Client: The target is the zinc finger PHD-type domain-containing protein from Heracleum sosnowskyi: MCGDNSRWFKHNVPYFGTIKTFCTDCVIHLHANSLCPSCFSVHENPDNLINSKIVVSCLRCYSSSHVSCIGSHPNAPYLCVMCLNQNSPLLVLGDSNGGKVVDKKAASIFLAACKISANSIKKAAIAAKVEMEVKAKEATDARKLAIKAVEHVEHLGNIESTEQ

The starting minibinder is: MKELTDEEILKIIEERASPEMQKIIKQLVDQGYSLKEIATAFGDLSADDKKKGHPNVEFVEKKN

This is the structural model for those sequences.
């Protein structure tokens, strides 16, 4: 799914009814419409931002960049910094004798992917719980109908017996 | 997160996170991120306190 050079972390993300793992860069790219590529802030309600004056949408990945982050509202179709730099990895960690070094940019990218992963897993878990509750109610309703059908047959048999 | 204290979050991190991930988390704390923000790396910890699941994110060695 992802290039090997980008993998320091694997994030769990729901994908077509299963949980799959993706590197940080892949999570960001798959969910580009949920964030600002300039600051990596994750938008709470990205659909509400499409018509907003505070963001501009990328022509290619449909990310919503804050006008304040890019400095001005562009006069032409906009390509975000992530699409302009598509040949470069997003998450880059430094090295030291004590392990991997996470600078401010890397921290923002990493935490954005974590928030996206957690939000998508939470949404999937809620959807699964709702589906389980619907199936349980359907089973309960079917059992109640079957019990009532058995009781009705028994009642008819009792009436037939007493009429004799 | 409203159900978990910072101490409880730190215990879960120590219990579930690899040593390398713990080093990364310490750097995030040093940069001023709250433990609530960092706990997003492990998902909704308040939803399943009794089930020890895998974290939503794990550190892996970079391949060349």
């Amino acid at each position: 799914m992802c290039g090997d050079n980008s993998r320091w972390f694997k994030h769990n993300v729901p994908y077509f009814g299963t949980i799959k793992t993706f590197c940080t860069d892949c999570v960001i790219h798959l969910h580009a419409n949920s964030l600002c590529p300039s600051c990596f802030s994750v938008h709470e309600n990205p659909d509400n931002l499409i018509n907003s004056k505070i963001v501009v949408s990328c022509l290619r990945c449909y990310s919503s960049s804050h006008v304040s982050c890019i400095g001005s509202h562009p006069n032409a179709p906009y390509l975000c910094v992530m699409c302009l730099n598509q040949n470069s990895p997003l998450l880059v960690l430094g090295d030291s004798n004590g392990g991997k070094v996470v600078d401010k940019k890397a921290a923002s990218i990493f935490l954005a992917a974590c928030k996206i992963s957690a939000n998508s897993i939470k949404k999937a878990a809620i959807a699964a719980k709702v589906e389980m509750e619907v199936k349980a109610k359907e089973a309960t309703d079917a059992r109640k109908l079957a019990i009532k059908a058995v009781e009705h047959v028994e009642h008819l048999g009792n009436i037939e017996s007493t009429e004799q | 997160m409203k159900e978990l204290t910072d101490e409880e979050i730190l215990k879960i991190i120590e219990e579930r996170a690899s040593p390398e991930m713990q080093k990364i988390i310490k750097q995030l704390v040093d940069q001023g991120y709250s433990l609530k923000e960092i706990a997003t790396a492990f998902g909704d910890l308040s939803a399943d306190d009794k089930k020890k699941g895998h974290p939503n994110v794990e550190f892996v060695e970079k391949k060349n």

Consultant: Every structure and every effect on binding here is a computed prediction, not a measurement.

Client: Is T40S in the binder an upgrade?

Consultant: No, more of a predicted sidegrade, so the starting design remains the incumbent. In helix 3, threonine only grazes the target's C114, K115 and A118. Serine does likewise and brushes L111 too, so the missing methyl seems unimportant.

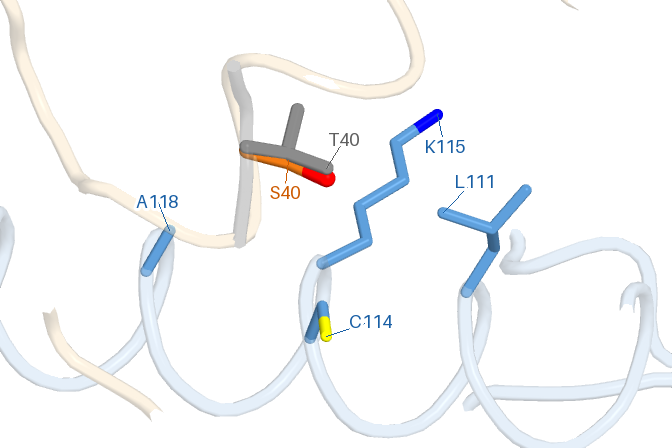
T40S, with the old side chain gray, the new one orange, and target residues L111, C114, K115 and A118 blue. Here and below, any dashes link polar atoms that lie close in one sampled model; the text counts only contacts that most of the models share.

Client: Do Q27M, V57A and F59Y together reduce affinity?

Consultant: Yes, they reduce predicted affinity. Methionine cannot make Q27's hydrogen bonds from helix 2 to the target's K100 and V102 backbone. In the binder's strand, A57 loses valine's packing against target F9, H11, F110 and C114, while Y59 keeps only F9. The pose shifts, and no single change can be blamed.

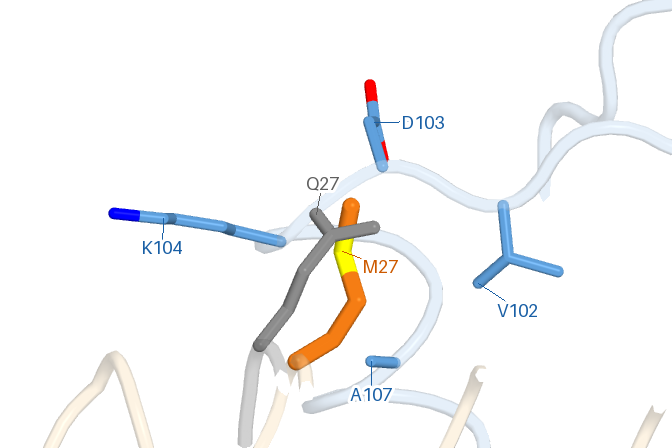
Q27M near target V102, D103, K104 and A107, with the old binder laid onto the new pose.

Client: Is Q27E alone bad news for binding?

Consultant: Yes, it is predicted to be bad news. Glutamate lies against the target's V102 to K104 and A107, but both hydrogen bonds disappear, as does binder Q31's to V102. Unlike glutamine, its side chain cannot donate to a backbone carbonyl, which probably matters here.

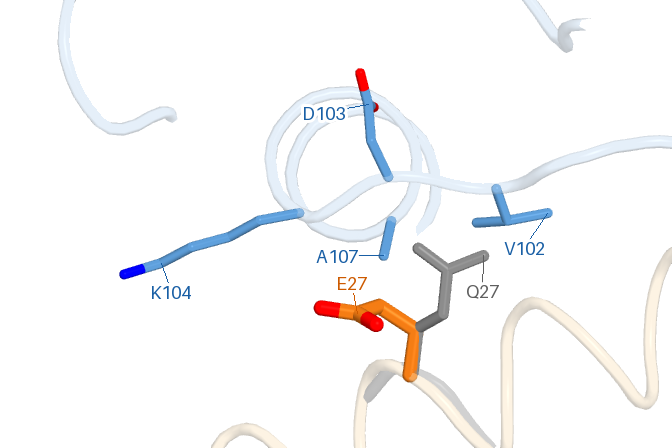
Q27E near target V102, D103, K104 and A107, with the old binder laid onto the new pose.

Client: Is the design with E20Y, N56H and E58D an upgrade or a downgrade?

Consultant: A predicted downgrade. Binder position 20 has no stable contact either way, and 56 and 58 keep their backbone bonds to target N12 and K10. Binder V57 leaves target F9 while binder M21 gains target F110, so the contacts offer no clear explanation.

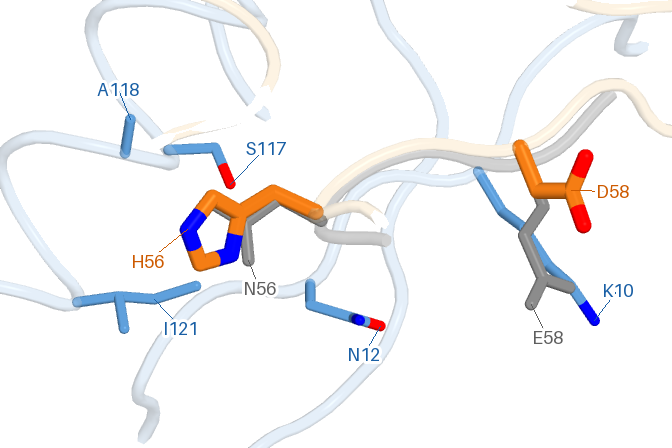
N56H and E58D beside target K10, N12 and I121.

Client: Is Q31L worse at binding than the incumbent?

Consultant: No, it is modelled as equivalent and is not kept. This helix 2 position trades a hydrogen bond to the target's V102 backbone for added packing on D103, and binder Y33 reaches target K104. The gains may offset the loss.

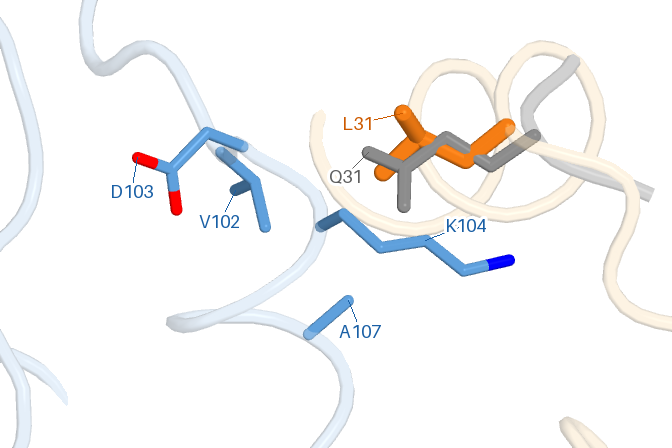
Q31L beside target V102, D103, K104 and A107.

Client: Verdict on L45G?

Consultant: Neutral, by prediction. Neither residue in this binder loop holds a contact with the target, so removing the side chain apparently costs little.

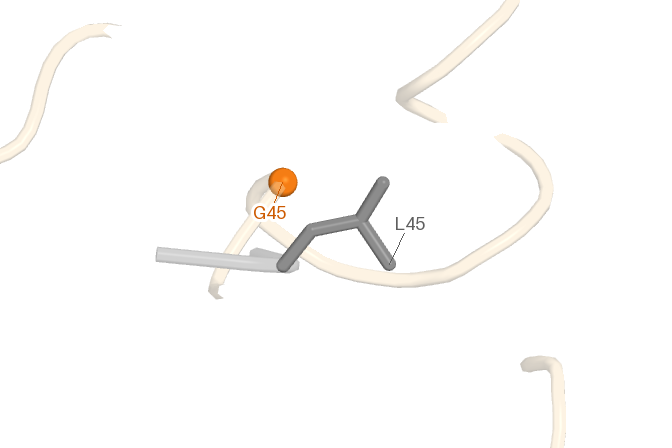
L45G, with no target residue close enough to draw.

Client: Is combining Q27Y, E58W and F59V an upgrade?

Consultant: No, a large predicted downgrade. The changes remove the binder's hydrogen-bonding Q27 and the ring that lies against target W8, F9 and K100. The new design cannot be placed reliably, so its contacts and each change's share are unknown.

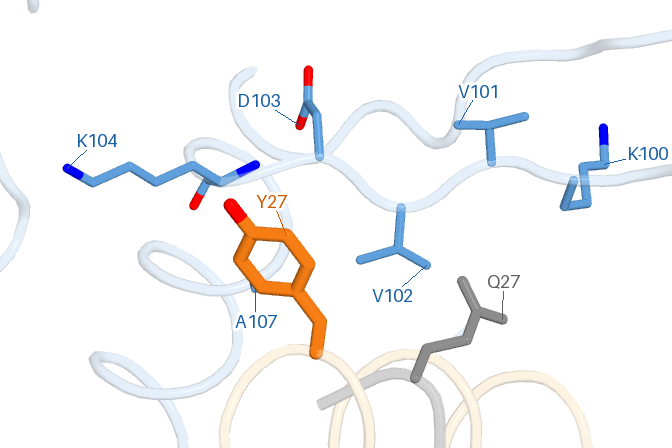
Q27Y with target K100 through K104 and A107.

Client: Do A41P, F59Q and V60F reduce affinity?

Consultant: Yes, predicted affinity falls sharply. Binder P41 still meets target C114, though proline may strain helix 3. Binder Q59 retains only target F9, while F60 keeps its backbone bond to target W8 and adds packing there. Helix strain and the lost ring at 59 are both plausible causes.

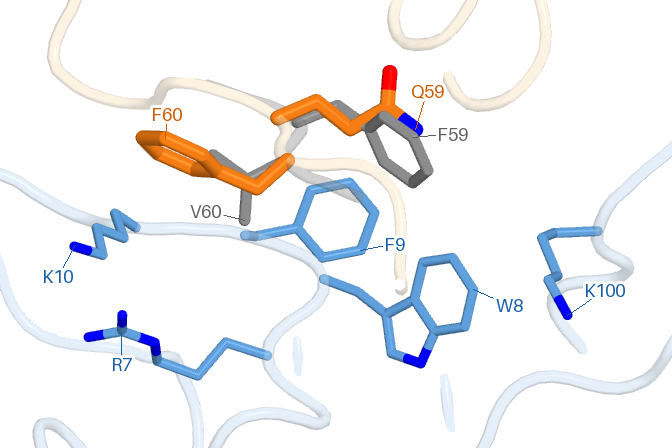
V60F and F59Q beside target W8, F9, K10 and K100.

Client: Are I24W, I38M and F59W bad news for binding?

Consultant: Yes, bad news in the prediction. Both tryptophans reach target L93, and W24 adds target F110, but binder Q27 loses its packing on target V101. Binder position 38 skims target L111 either way. Extra bulk may unsettle the fit despite adding contacts.

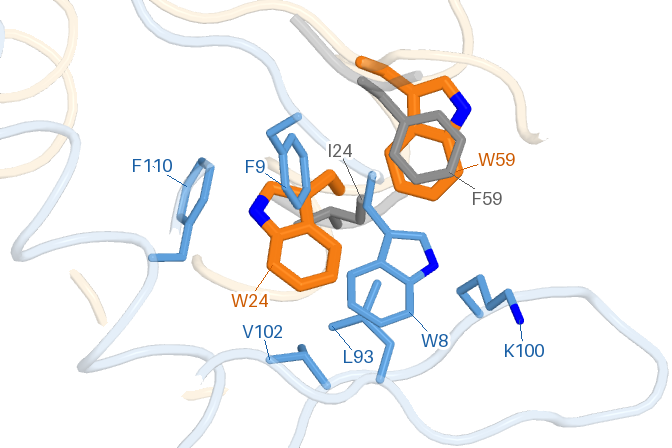
F59W and I24W among target W8, F9, L93, V102 and F110.

Client: Is K62A with N64L an upgrade or a downgrade?

Consultant: Neither; a predicted sideways move. In the binder's tail, position 62 gives up glancing contacts with target N5 and R7, and 64 begins to brush N5. The tail seems to contribute little.

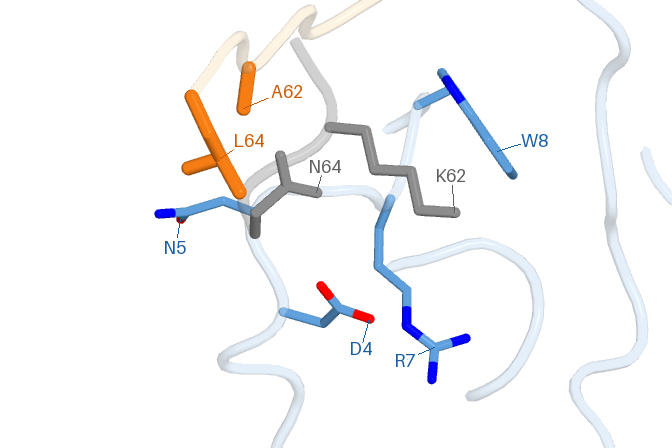
K62A and N64L near target D4, N5, R7 and W8.

Client: Is F59W with K63E worse than the incumbent?

Consultant: No, its predicted binding is equivalent. Binder W59 preserves the contacts with target W8, F9 and K100 and adds L93, while position 63 stays uninvolved. Tryptophan thus seems tolerated here, which points toward I24W or I38M in the earlier loss.

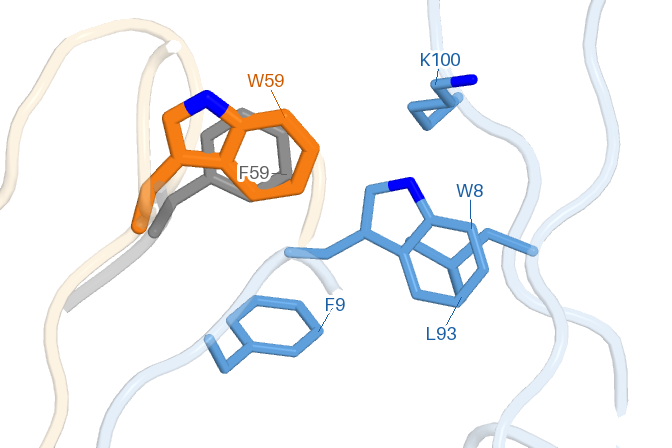
F59W against target W8, F9, L93 and K100.

Client: Verdict on I24A, E37T and A41Y?

Consultant: Strongly detrimental, as modelled. Binder A24 loses isoleucine's close fit against target F9 and V102, T37 loses a faint touch on target L111, and Y41 only grazes target C114, where alanine sits snugly. A cavity at 24 and excess bulk at 41 could both contribute.

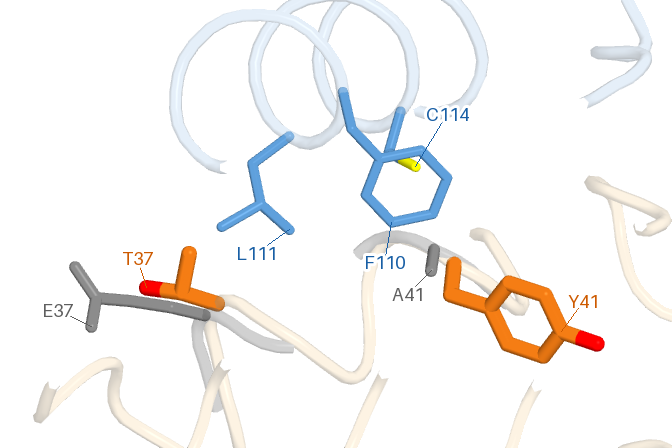
A41Y and E37T near target F110, L111 and C114.

Client: Is F42L an upgrade?

Consultant: Yes, a predicted upgrade, and it becomes the incumbent. Phenylalanine at this helix 3 position has no lasting target contact, whereas leucine rests against the target's F110. The smaller hydrophobic side chain may settle more easily against that ring.

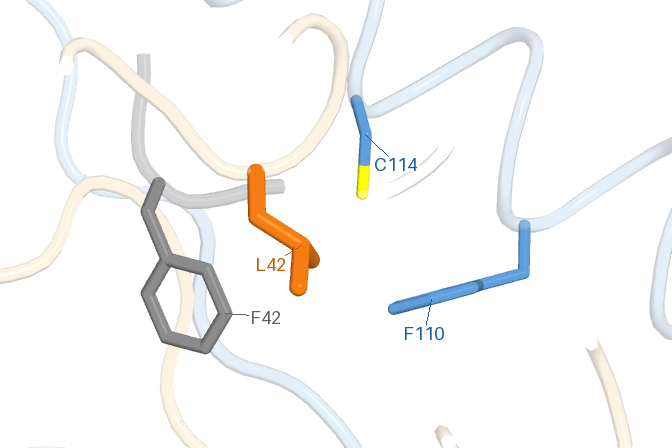
F42L beside target F110 and C114.

Client: Does adding A17Y and Q31L reduce affinity?

Consultant: No, it raises predicted affinity, and both changes carry forward. Binder L31 lies along target V102, D103 and K104, replacing glutamine's bond to V102 with one from its own backbone to K104. Binder Y33 and A41 gain target K104 and K115 respectively, though L42 leaves target F110. Loop position 17 makes no stable contact, yet Q31L alone is neutral in the starting design, so credit remains uncertain.

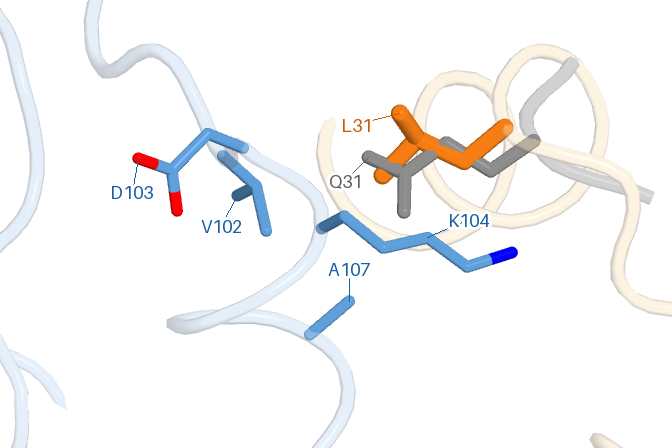
Q31L against target V102, D103, K104 and A107.

Client: Are N56H, V57Y and E58Q bad news?

Consultant: Yes, very bad news for predicted binding. Binder positions 56 and 58 lose their backbone bonds to target N12 and K10, and F59 slips off target W8 and K100. Y57 loses valine's close packing, including on target F110 and C114. Tyrosine may be too large and pry the strand away, though it is not isolated here.

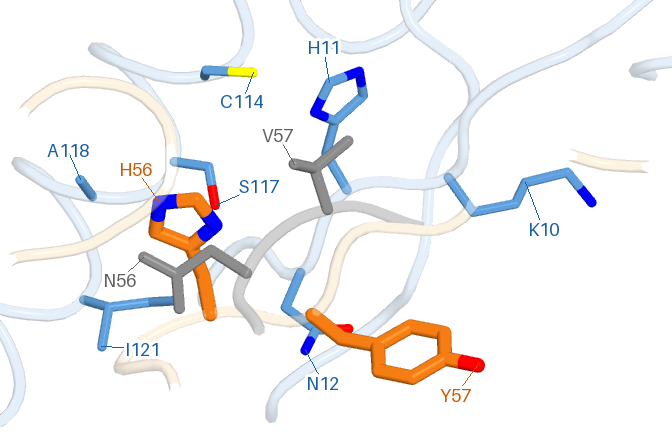
N56H and V57Y near target K10, H11, N12, C114, S117 and I121.

Client: Is the design with D44E, L45G and E58W an upgrade or a downgrade?

Consultant: A predicted upgrade, and all three join the incumbent. Binder W58 keeps the backbone bond to target K10 and spreads its ring over K10, N12 and T21, although binder P55 and V57 lose contact with target N12 and F9 respectively. Positions 44 and 45 hold no contacts, so the new packing is a likely but unproven cause.

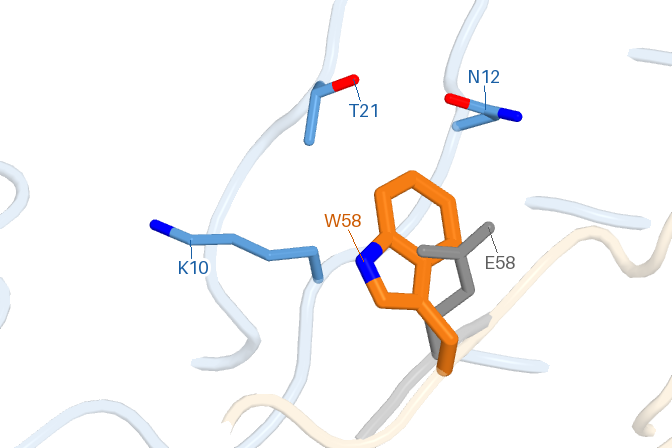
E58W against target K10, N12 and T21.

Client: Is the reversal L42F worse than the incumbent?

Consultant: No, it is predicted to be equivalent, so leucine stays. By now it only brushes target C114 and A118, while phenylalanine sits against F110 and C114. Leucine's earlier advantage apparently depends on the surrounding design.

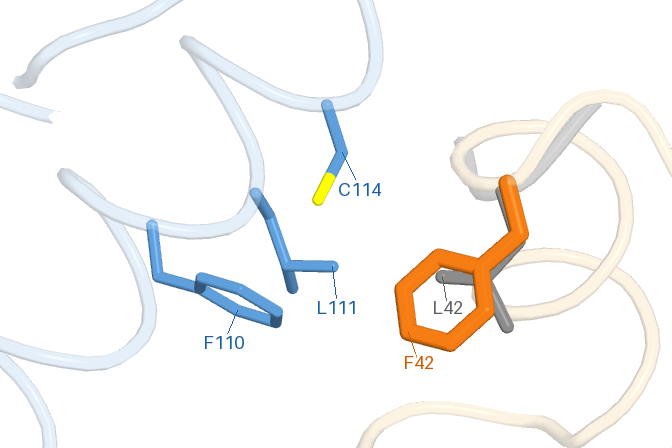
L42F beside target F110, L111 and C114.

Client: Verdict on F59I, V60I and N64Y?

Consultant: Neutral for predicted binding. Binder I59 loses target W8, but I60 adds packing on target W8 and F9 and keeps its backbone bond, perhaps compensating. Position 64 remains uninvolved.

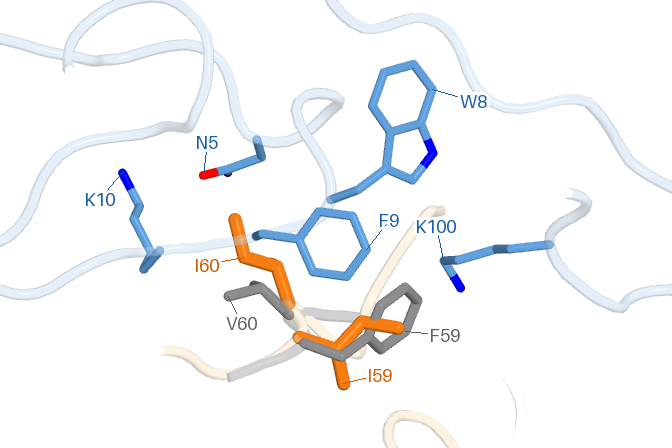
V60I and F59I beside target W8, F9, K10 and K100.

Client: Is K23L an upgrade?

Consultant: No, a predicted sidegrade. The helix 2 lysine only skims target G98, and leucine loses that touch at no apparent cost.

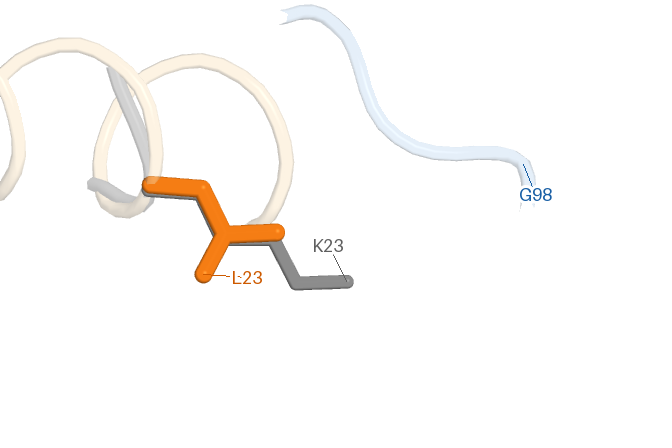
K23L near target G98.

Client: Which design is best overall?

Consultant: The one carrying A17Y, Q31L, F42L, D44E, L45G and E58W, which has a confidently modelled interface and far better predicted binding than the start: MKELTDEEILKIIEERYSPEMQKIIKQLVDLGYSLKEIATALGEGSADDKKKGHPNVWFVEKKN

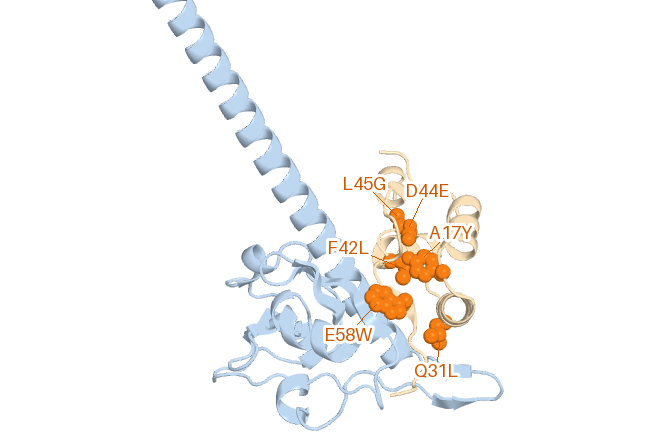
The final complex, with the target pale blue, the binder pale orange and the changed side chains as orange spheres.

Client: What does this target want from a binder?

Consultant: The predictions favor a strand and a helix working together. Binder positions 56, 58 and 60 pair their backbones with target N12, K10 and W8. Along that stretch, the favored side chains are a compact valine at 57 against target H11, F110 and C114, probably a broad aromatic at 58, and a sizeable hydrophobe at 59.

In helix 2, they favor Q27's amide for the target's K100 and V102 backbone. Around it, hydrophobic M21, I24, L28 and L31, with Y33 in the next loop, cover target F9, V102, K104, A107, F110 and L111. Helix 3 suits a small residue at 41 and leucine or, in context, phenylalanine at 42. Binder D49 also forms a salt bridge with target K122, though its worth is untested.

Avoid replacing Q27's amide or breaking the strand pairing. Combined changes also argue, less certainly, against resizing 24 or 57, a polar residue at 59, and proline or bulk at 41.